# Shaping a minibinder along a helical surface

The target is the protein known as Required for excision 1-B domain containing, from Euteleostomi, or possibly one domain of it.

Target sequence: MSSPDVKSLVRRFYVLQAERVEAYKLFEEGHEAYLRTGPHYDFGHYRQLVHEITKAFCAISNEILEVKERLHRDFDRPDLSEHIEKLQRREKQKLELTAKLQLAKQSVQDHPDDEGCHEKVREIKQDIIKNKEALSEILQDFKYDSEEPE

The site is mostly helical. It mixes nonpolar target residues, such as L26, A33 and L49, with charged ones, such as E29, R36 and E52. Our binder has 93 residues and meets it mainly through helices 2 and 3.

Starting binder: SAEEKVDEALEKLVEKLKEENKDNEDKAGLKVVLYKLIVRAAKIVIRAIEEGDPLVEYYEEKLESLLEYADEQSEAAREFAREVREIVREARQ

Computed backbone of the complex, before any changes:
């Protein structure tokens, strides 16, 4: 097949973003199920979940990077490429915050009367909300620029 | 559709897992999430086949690794993995 055009690369990007959203939903569902196995936590199956979900996030990220580079290199769209670059930095932060939140939630479950643990969860949730707002703005800019006629 | 068939295969596995783990339902829940990752990987393959994605073989390799995990878990999981392989094979036609 011939090389994809800009519209097909943009479509691929949205497919990959949807796959990332699905991966996060499964990651959160799995962590909630893991916490329910406490106090005798099923670390073995949770470790397998983390392993597989990390591979999924890495695969998605690598494919998005390829889309980003092709938009710049092959189609002279550094505007779209820069939006994806900013997105990838915020997505890395989101994954880091997600992992921190999982640890904090287990601490709350293990020490439910510790107000410090509850405060930590609230703090991380606020950071996640701010990061999601930044992601939403980047995605809106990407959509606007990808849909403009030349 | 092939994606609906994969969802149905998962539903059958989930019902069997609930029956096998009635006294320990919380452990079944975490296993279900692992099988949902397999469904996600299978749907990626199916979509790649339907769209003619040149990376189909790469996605199939990742799915097979997960299906091998399922093969080792139980007879029910092995049957699920067999169903997923057949659904993907039929989608290639």
């Amino acid at each position: 097949m011939s090389s994809p055009d800009v519209k097909s690369l943009v479509r691929r990007f949205y497919v990959l973003q949807a796959e990332r959203v699905e991966a996060y939903k499964l990651f959160e569902e799995g962590h909630e199920a893991y916490l329910r196995t406490g106090p005798h936590y099923d670390f073995g199956h949770y470790r397998q979940l983390v392993h597989e979900i990390t591979k999924a996030f890495c695969a998605i990220s690598n494919e998005i990077l390829e889309v980003k580079e092709r938009l710049h290199r092959d189609f002279d769209r550094p505007d779209l490429s820069e939006h994806i670059e900013k997105l990838q930095r915020r997505e890395k932060q989101k994954l880091e915050l997600t992992a921190k939140l999982q640890l904090a939630k287990q601490s709350v479950q293990d020490h439910p009367d510790d107000e410090g643990c509850h405060e930590k969860v609230r703090e991380i949730k606020q950071d996640i909300i701010k990061n999601k707002e930044a992601l939403s703005e980047i995605l809106q800019d990407f959509k606007y620029d990808s849909e403009e006629p030349e | 559709s092939a994606e609906e068939k994969v969802d149905e295969a998962l539903e059958k596995l989930v019902e069997k897992l609930k029956e096998e783990n009635k006294d320990n339902e919380d452990k079944a829940g975490l296993k279900v999430v692992l099988y949902k990752l397999i469904v996600r990987a299978a749907k990626i393959v199916i979509r790649a086949i339907e769209e003619g994605d040149p990376l189909v073989e790469y996605y199939e390799e990742k799915l097979e690794s997960l299906l091998e995990y399922a093969d080792e878990q139980s007879e029910a999981a092995r049957e699920f993995a067999r169903e997923v392989r057949e659904i993907v094979r039929e989608a290639r036609q």

All structures and binding outcomes here are computed predictions, not experimental measurements. Each variant is made from, and compared with, the best design so far, the incumbent. Changes always refer to the binder.

## Helix 2 and its neighbours

Binder K27 grazes target T37 and D42, L37 rests on target L26, and Y69 on target Q48. Does K27→R + L37→G + Y69→F strengthen or weaken the complex?

Prediction: It weakens it greatly, leaving no reliable binding arrangement. Glycine may both open a gap and loosen the helix, though the three changes cannot be separated.

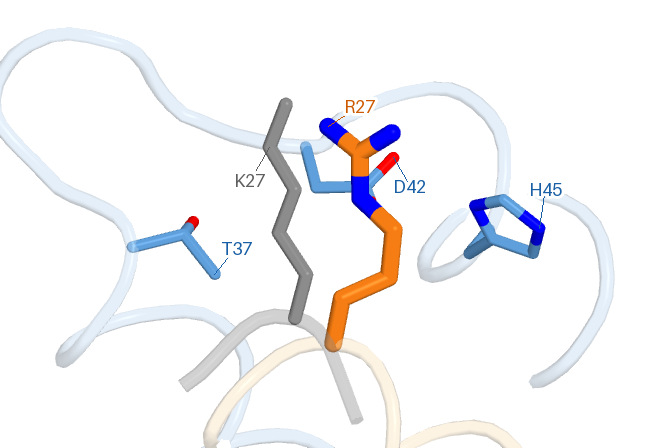
K27→R near target T37, D42 and H45, with the old side chain gray, the new one orange and target residues blue. Throughout, dashed lines are the polar contacts of just the one model drawn; the discussion ignores those that don't recur across predictions.

Binder S1 has no lasting contact, K31 lies against target H45, and L34 against target H45, Q48 and L49. Can you tell me whether S1→N + K31→L + L34→Y gains or loses affinity?

Prediction: It gains affinity and becomes the incumbent. Binder N1 stays free, L31 keeps target H45, and Y34 meets target L49 and E52. Binder L37 also reaches target E52, although binder D53 loses its salt bridge to target R12. The larger ring plausibly covers this surface better, but three changes share the result.

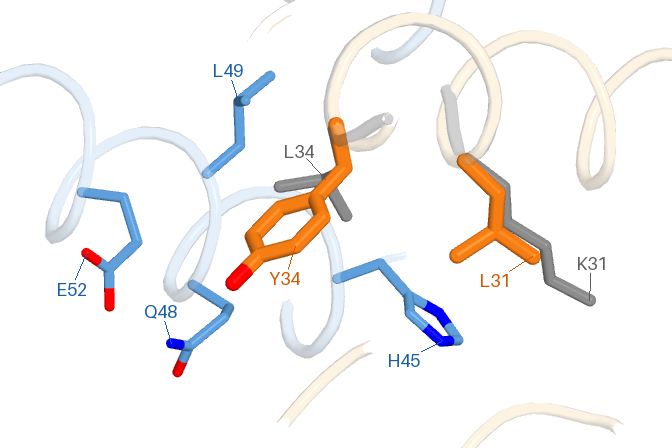
L34→Y and K31→L beside target H45, Q48, L49 and E52.

Binder D26 touches target R36 and T37, V33 nestles among target L26, E29, G30 and L49, and loop residue D53 skims target R12. Is this binder improved by D26→N + V33→H + D53→Q?

Prediction: It appears not; binding worsens sharply and placement becomes uncertain. Histidine may be too large and polar for the valine's niche.

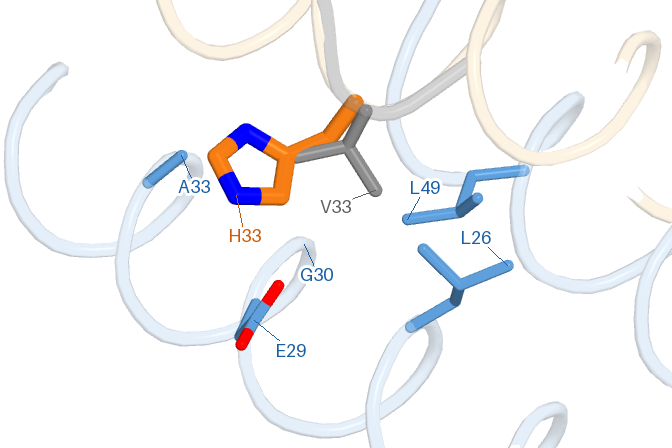
V33→H among target L26, E29, G30 and L49.

Binder L30 is surrounded by target G30, A33, D42, H45 and Y46. Does L30→D strengthen or weaken the complex?

Prediction: It weakens it severely, and no dependable fit emerges. Burying a negative charge near target D42, while giving up hydrophobic contact, is probably costly.

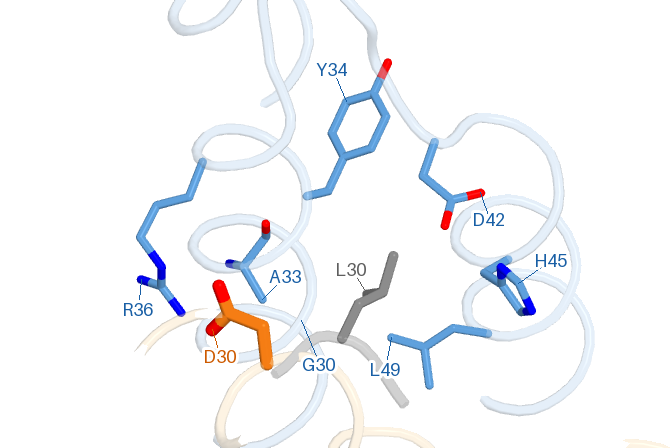
L30→D laid onto the earlier design's pose, near target G30, A33, D42 and H45.

With binder L30 in that same pocket and loop residue L55 brushing target E63, does the L30→S + L55→T variant gain or lose affinity?

Prediction: It loses a great deal, with no trustworthy docking. Serine is uncharged, so losing leucine's nonpolar bulk may be damaging in itself, though the loop change could contribute.

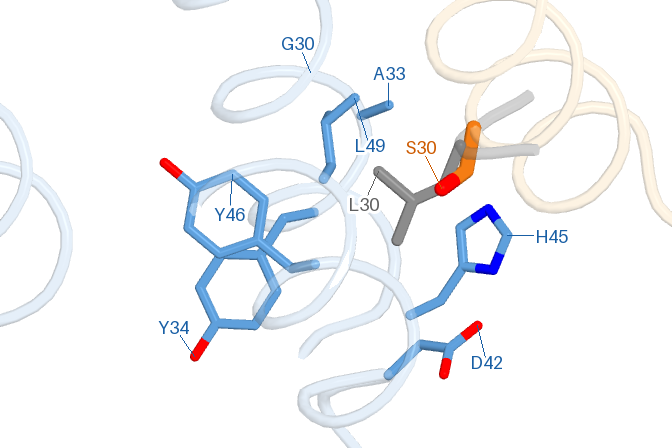
L30→S among target G30, A33, Y34, H45 and Y46.

## Around target L26 and E29

Binder K18, in helix 1, makes no regular contact, while R40 leans on target L26. Is the binder improved by K18→E + R40→H?

Prediction: It appears not; binding is much worse. Binder E18 stays clear, and H40 touches target E22 and L26. The contacts do not explain the loss, though both changes remove positive charge, which may matter against a site rich in glutamates.

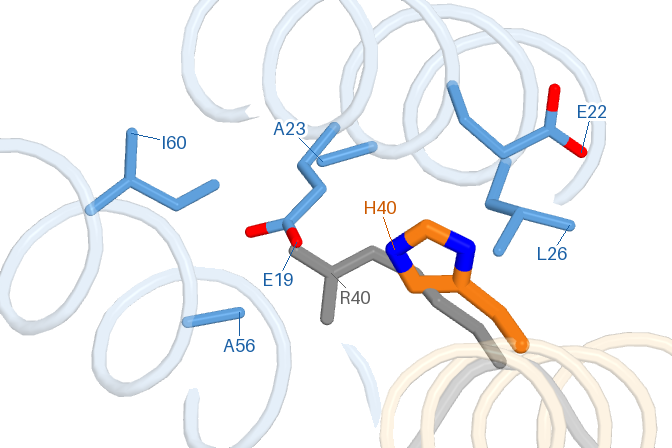
R40→H near target E19, E22 and L26.

Binder K36 lies across target L26 and forms a salt bridge with target E29; L66, in helix 3, touches target E52. Does K36→L + L66→Y strengthen or weaken the complex?

Prediction: It weakens it drastically, and the binder's position is unresolved. Leucine cannot form the salt bridge, which is one possible cause; the bulkier tyrosine is another.

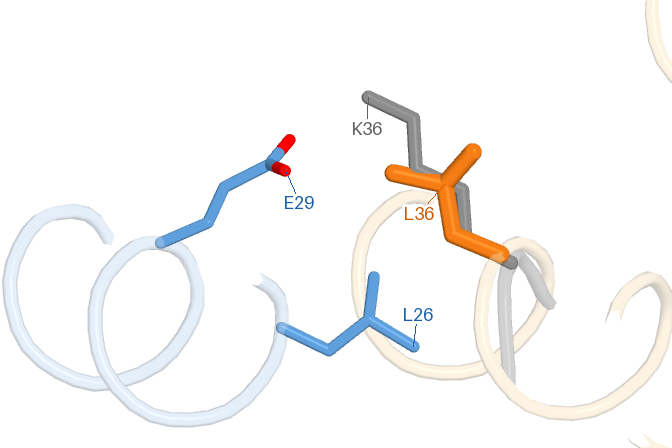
K36→L overlaid on the earlier design's pose, beside target L26 and E29.

Take that lysine alone, with its partners target L26 and E29. Would you say K36→A gains or loses affinity?

Prediction: It loses heavily, with no convincing complex. The lysine itself matters, probably because its long stem covers the leucine while its charged tip pairs with the glutamate.

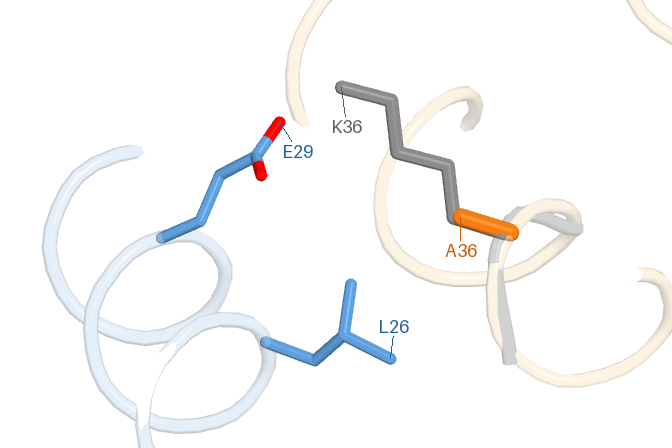
K36→A on the earlier design's pose, with target L26 and E29.

## The start of helix 2

Binder G29 only just reaches target A33, and E50 has no steady partner. Is the binder improved by G29→A + E50→R?

Prediction: It appears so, and this variant is the new incumbent. Binder A29 grazes target A33 and R36, while R50 stays clear. Binder D26 gains a salt bridge to target R36, and L37 gains contact with target L49. Alanine may steady the helix, and arginine may suit the acidic site from a distance; neither is tested alone.

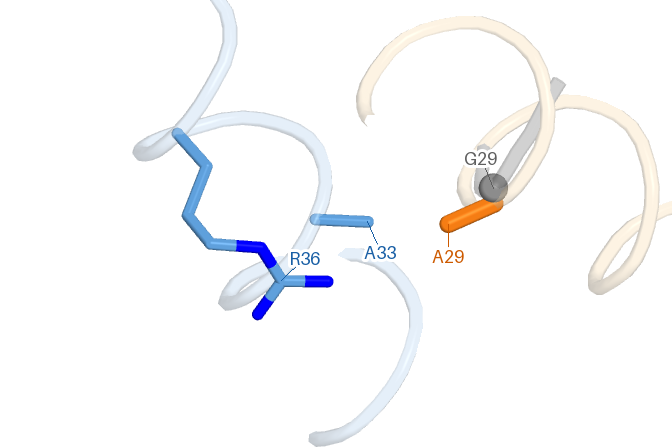
G29→A beside target A33 and R36.

Binder D26 now pairs with target R36, I44 touches target E19, and S65 skims target K55. Does D26→N + I44→A + S65→Y strengthen or weaken the complex?

Prediction: It weakens it greatly, leaving the docking in doubt. Neutral asparagine gives up the charge pair, a plausible cost, but either other change could hurt too.

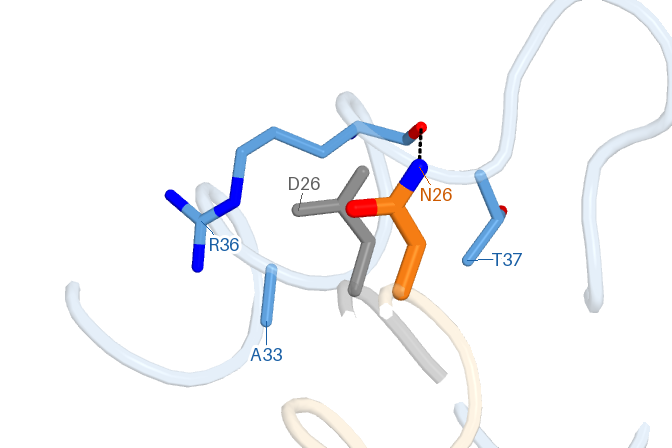
D26→N near target A33, R36 and T37.

Binder A29 sits lightly against target A33 and R36. Does the A29→I variant gain or lose affinity?

Prediction: It loses much of its affinity, and no arrangement is credible. Branched isoleucine may suit this helical turn less well than alanine, though there are no contacts to confirm that.

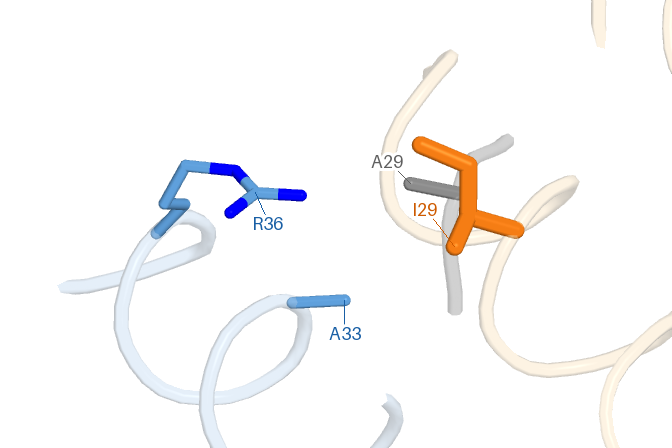
A29→I beside target A33 and R36.

Next door, binder A28 has no persistent contact with the target. Is the binder improved by A28→I?

Prediction: It appears not; binding is about the same, and the incumbent stays. Binder I28 makes no steady contact either, which probably explains the tolerance.

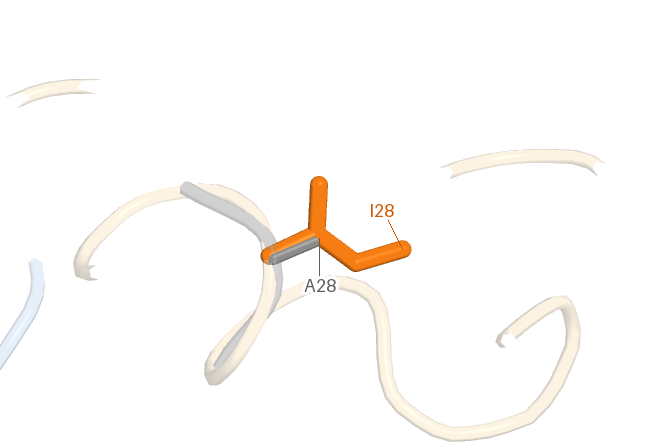
A28→I, with no target residue close enough to draw.

Binder D26 and K36 hold salt bridges to target R36 and E29, respectively. Does D26→E + K36→H strengthen or weaken the complex?

Prediction: It weakens it sharply, with no well-defined placement. Glutamate keeps the charge but alters its reach, while histidine is shorter than lysine and mostly neutral, so either bridge could suffer.

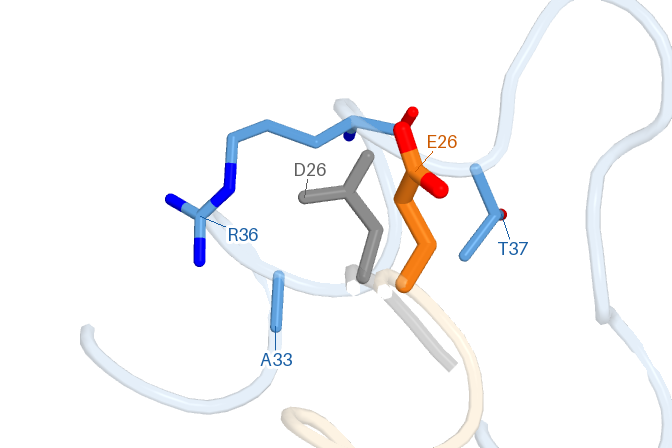
D26→E superimposed on the earlier design's pose, near target A33, R36 and T37.

## The middle of helix 2

Binder Y34 lies over target Q48, L49 and E52. Can you tell me whether Y34→L gains or loses affinity?

Prediction: It loses a great deal. Leucine touches target H45, Q48 and L49 but misses E52, and binder L30 loses contact with target Y46. This reversal isolates the tyrosine's value, which may lie in its reach toward target E52.

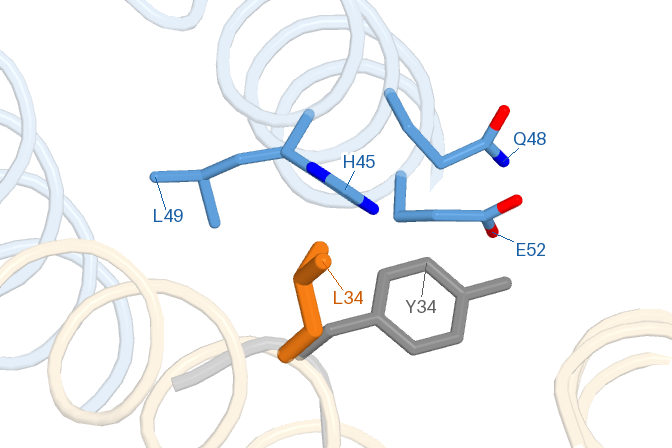
Y34→L beside target H45, Q48, L49 and E52.

Binder Y34 covers that same patch, and I44 meets target E19. Is the binder improved by Y34→F + I44→L?

Prediction: It appears not; binding falls steeply. Binder F34 retains only target E52, and L44 has no stable contact. The missing hydroxyl, the altered branching or both may be responsible.

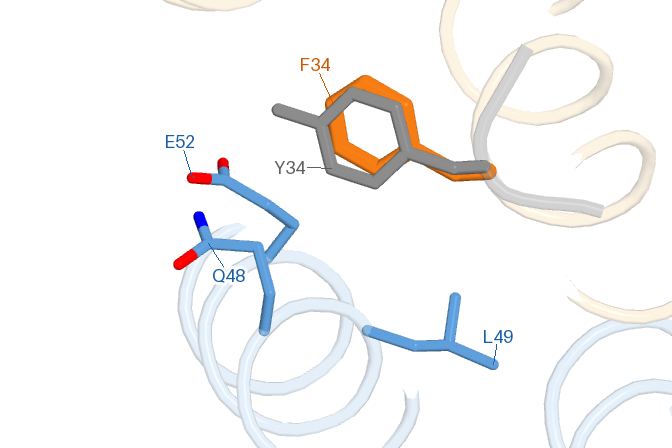
Y34→F near target Q48, L49 and E52.

Binder E25 has no steady partner, A29 grazes target A33 and R36, and R40 lightly touches target E19, E22, L26, A56 and I60. Does E25→P + A29→I + R40→F strengthen or weaken the complex?

Prediction: It weakens it severely. Binder I29 settles against target A33 and F40 against target E19 and E22, but binder Y59 loses its hydrogen bonds to target R12 and E63. A nonpolar ring probably suits glutamates poorly, proline may disturb the helix, and A29→I has already hurt alone.

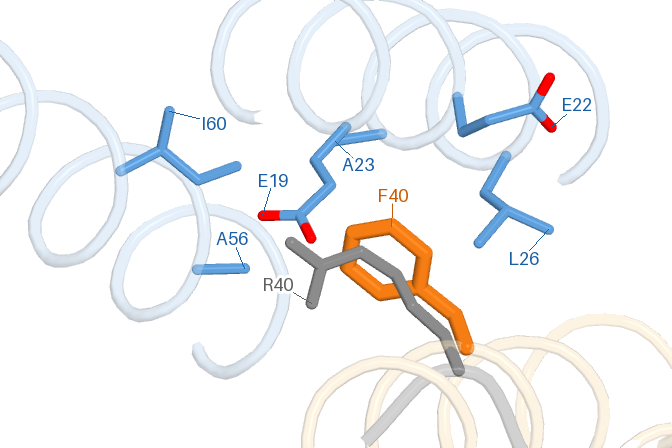
R40→F among target E19, E22, L26, A56 and I60.

Binder I38 makes no sustained contact with the target. Does the I38→V variant gain or lose affinity?

Prediction: It gains affinity and becomes the incumbent. Binder V38 also stays off the target, and L37 loses contact with target L49. The contacts do not explain the gain; packing within the binder may have shifted.

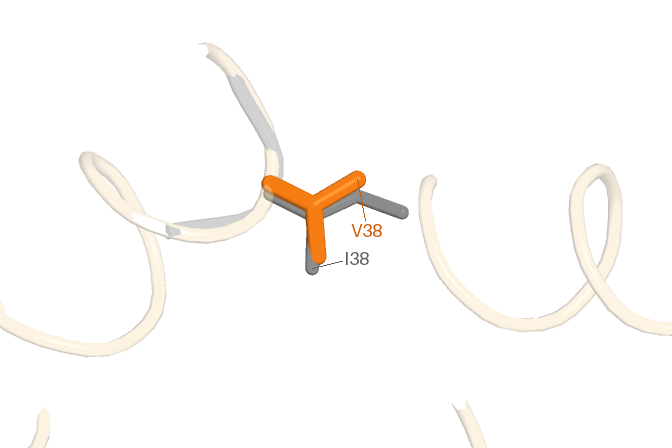
I38→V, with no target residue near enough to show.

## The whole interface

The best design carries S1→N + G29→A + K31→L + L34→Y + I38→V + E50→R. It is predicted to bind far better than the start, with a confidently modelled interface.

Final binder: NAEEKVDEALEKLVEKLKEENKDNEDKAALLVVYYKLVVRAAKIVIRAIREGDPLVEYYEEKLESLLEYADEQSEAAREFAREVREIVREARQ

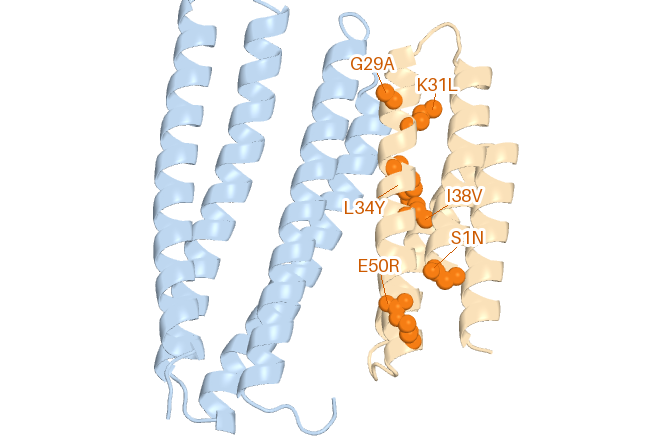
The final complex, target pale blue and binder pale orange, with side chains that differ from the start as orange spheres.

The predictions favor a hydrophobic stripe along binder helix 2, flanked by complementary charges. Single changes give the clearest support to three binder residues: leucine at 30 in the pocket by target H45 and Y46, tyrosine at 34 over target Q48 and E52, and lysine at 36 across target L26 and E29. They also favor alanine over isoleucine at binder position 29, and valine over isoleucine at 38.

Contacts and combined changes suggest, less firmly, keeping binder V33 and L37 nonpolar against target L26, D26 acidic beside target R36, R40 positive near the target's glutamates, and I44 against target E19. On helix 3, binder Y59 supplies hydrogen bonds to target R12 and E63, and S65 to target K55.

Above all, the predictions favor avoiding a small polar or acidic residue at binder position 30, a leucine at 34, and any loss of the long, positive side chain at 36.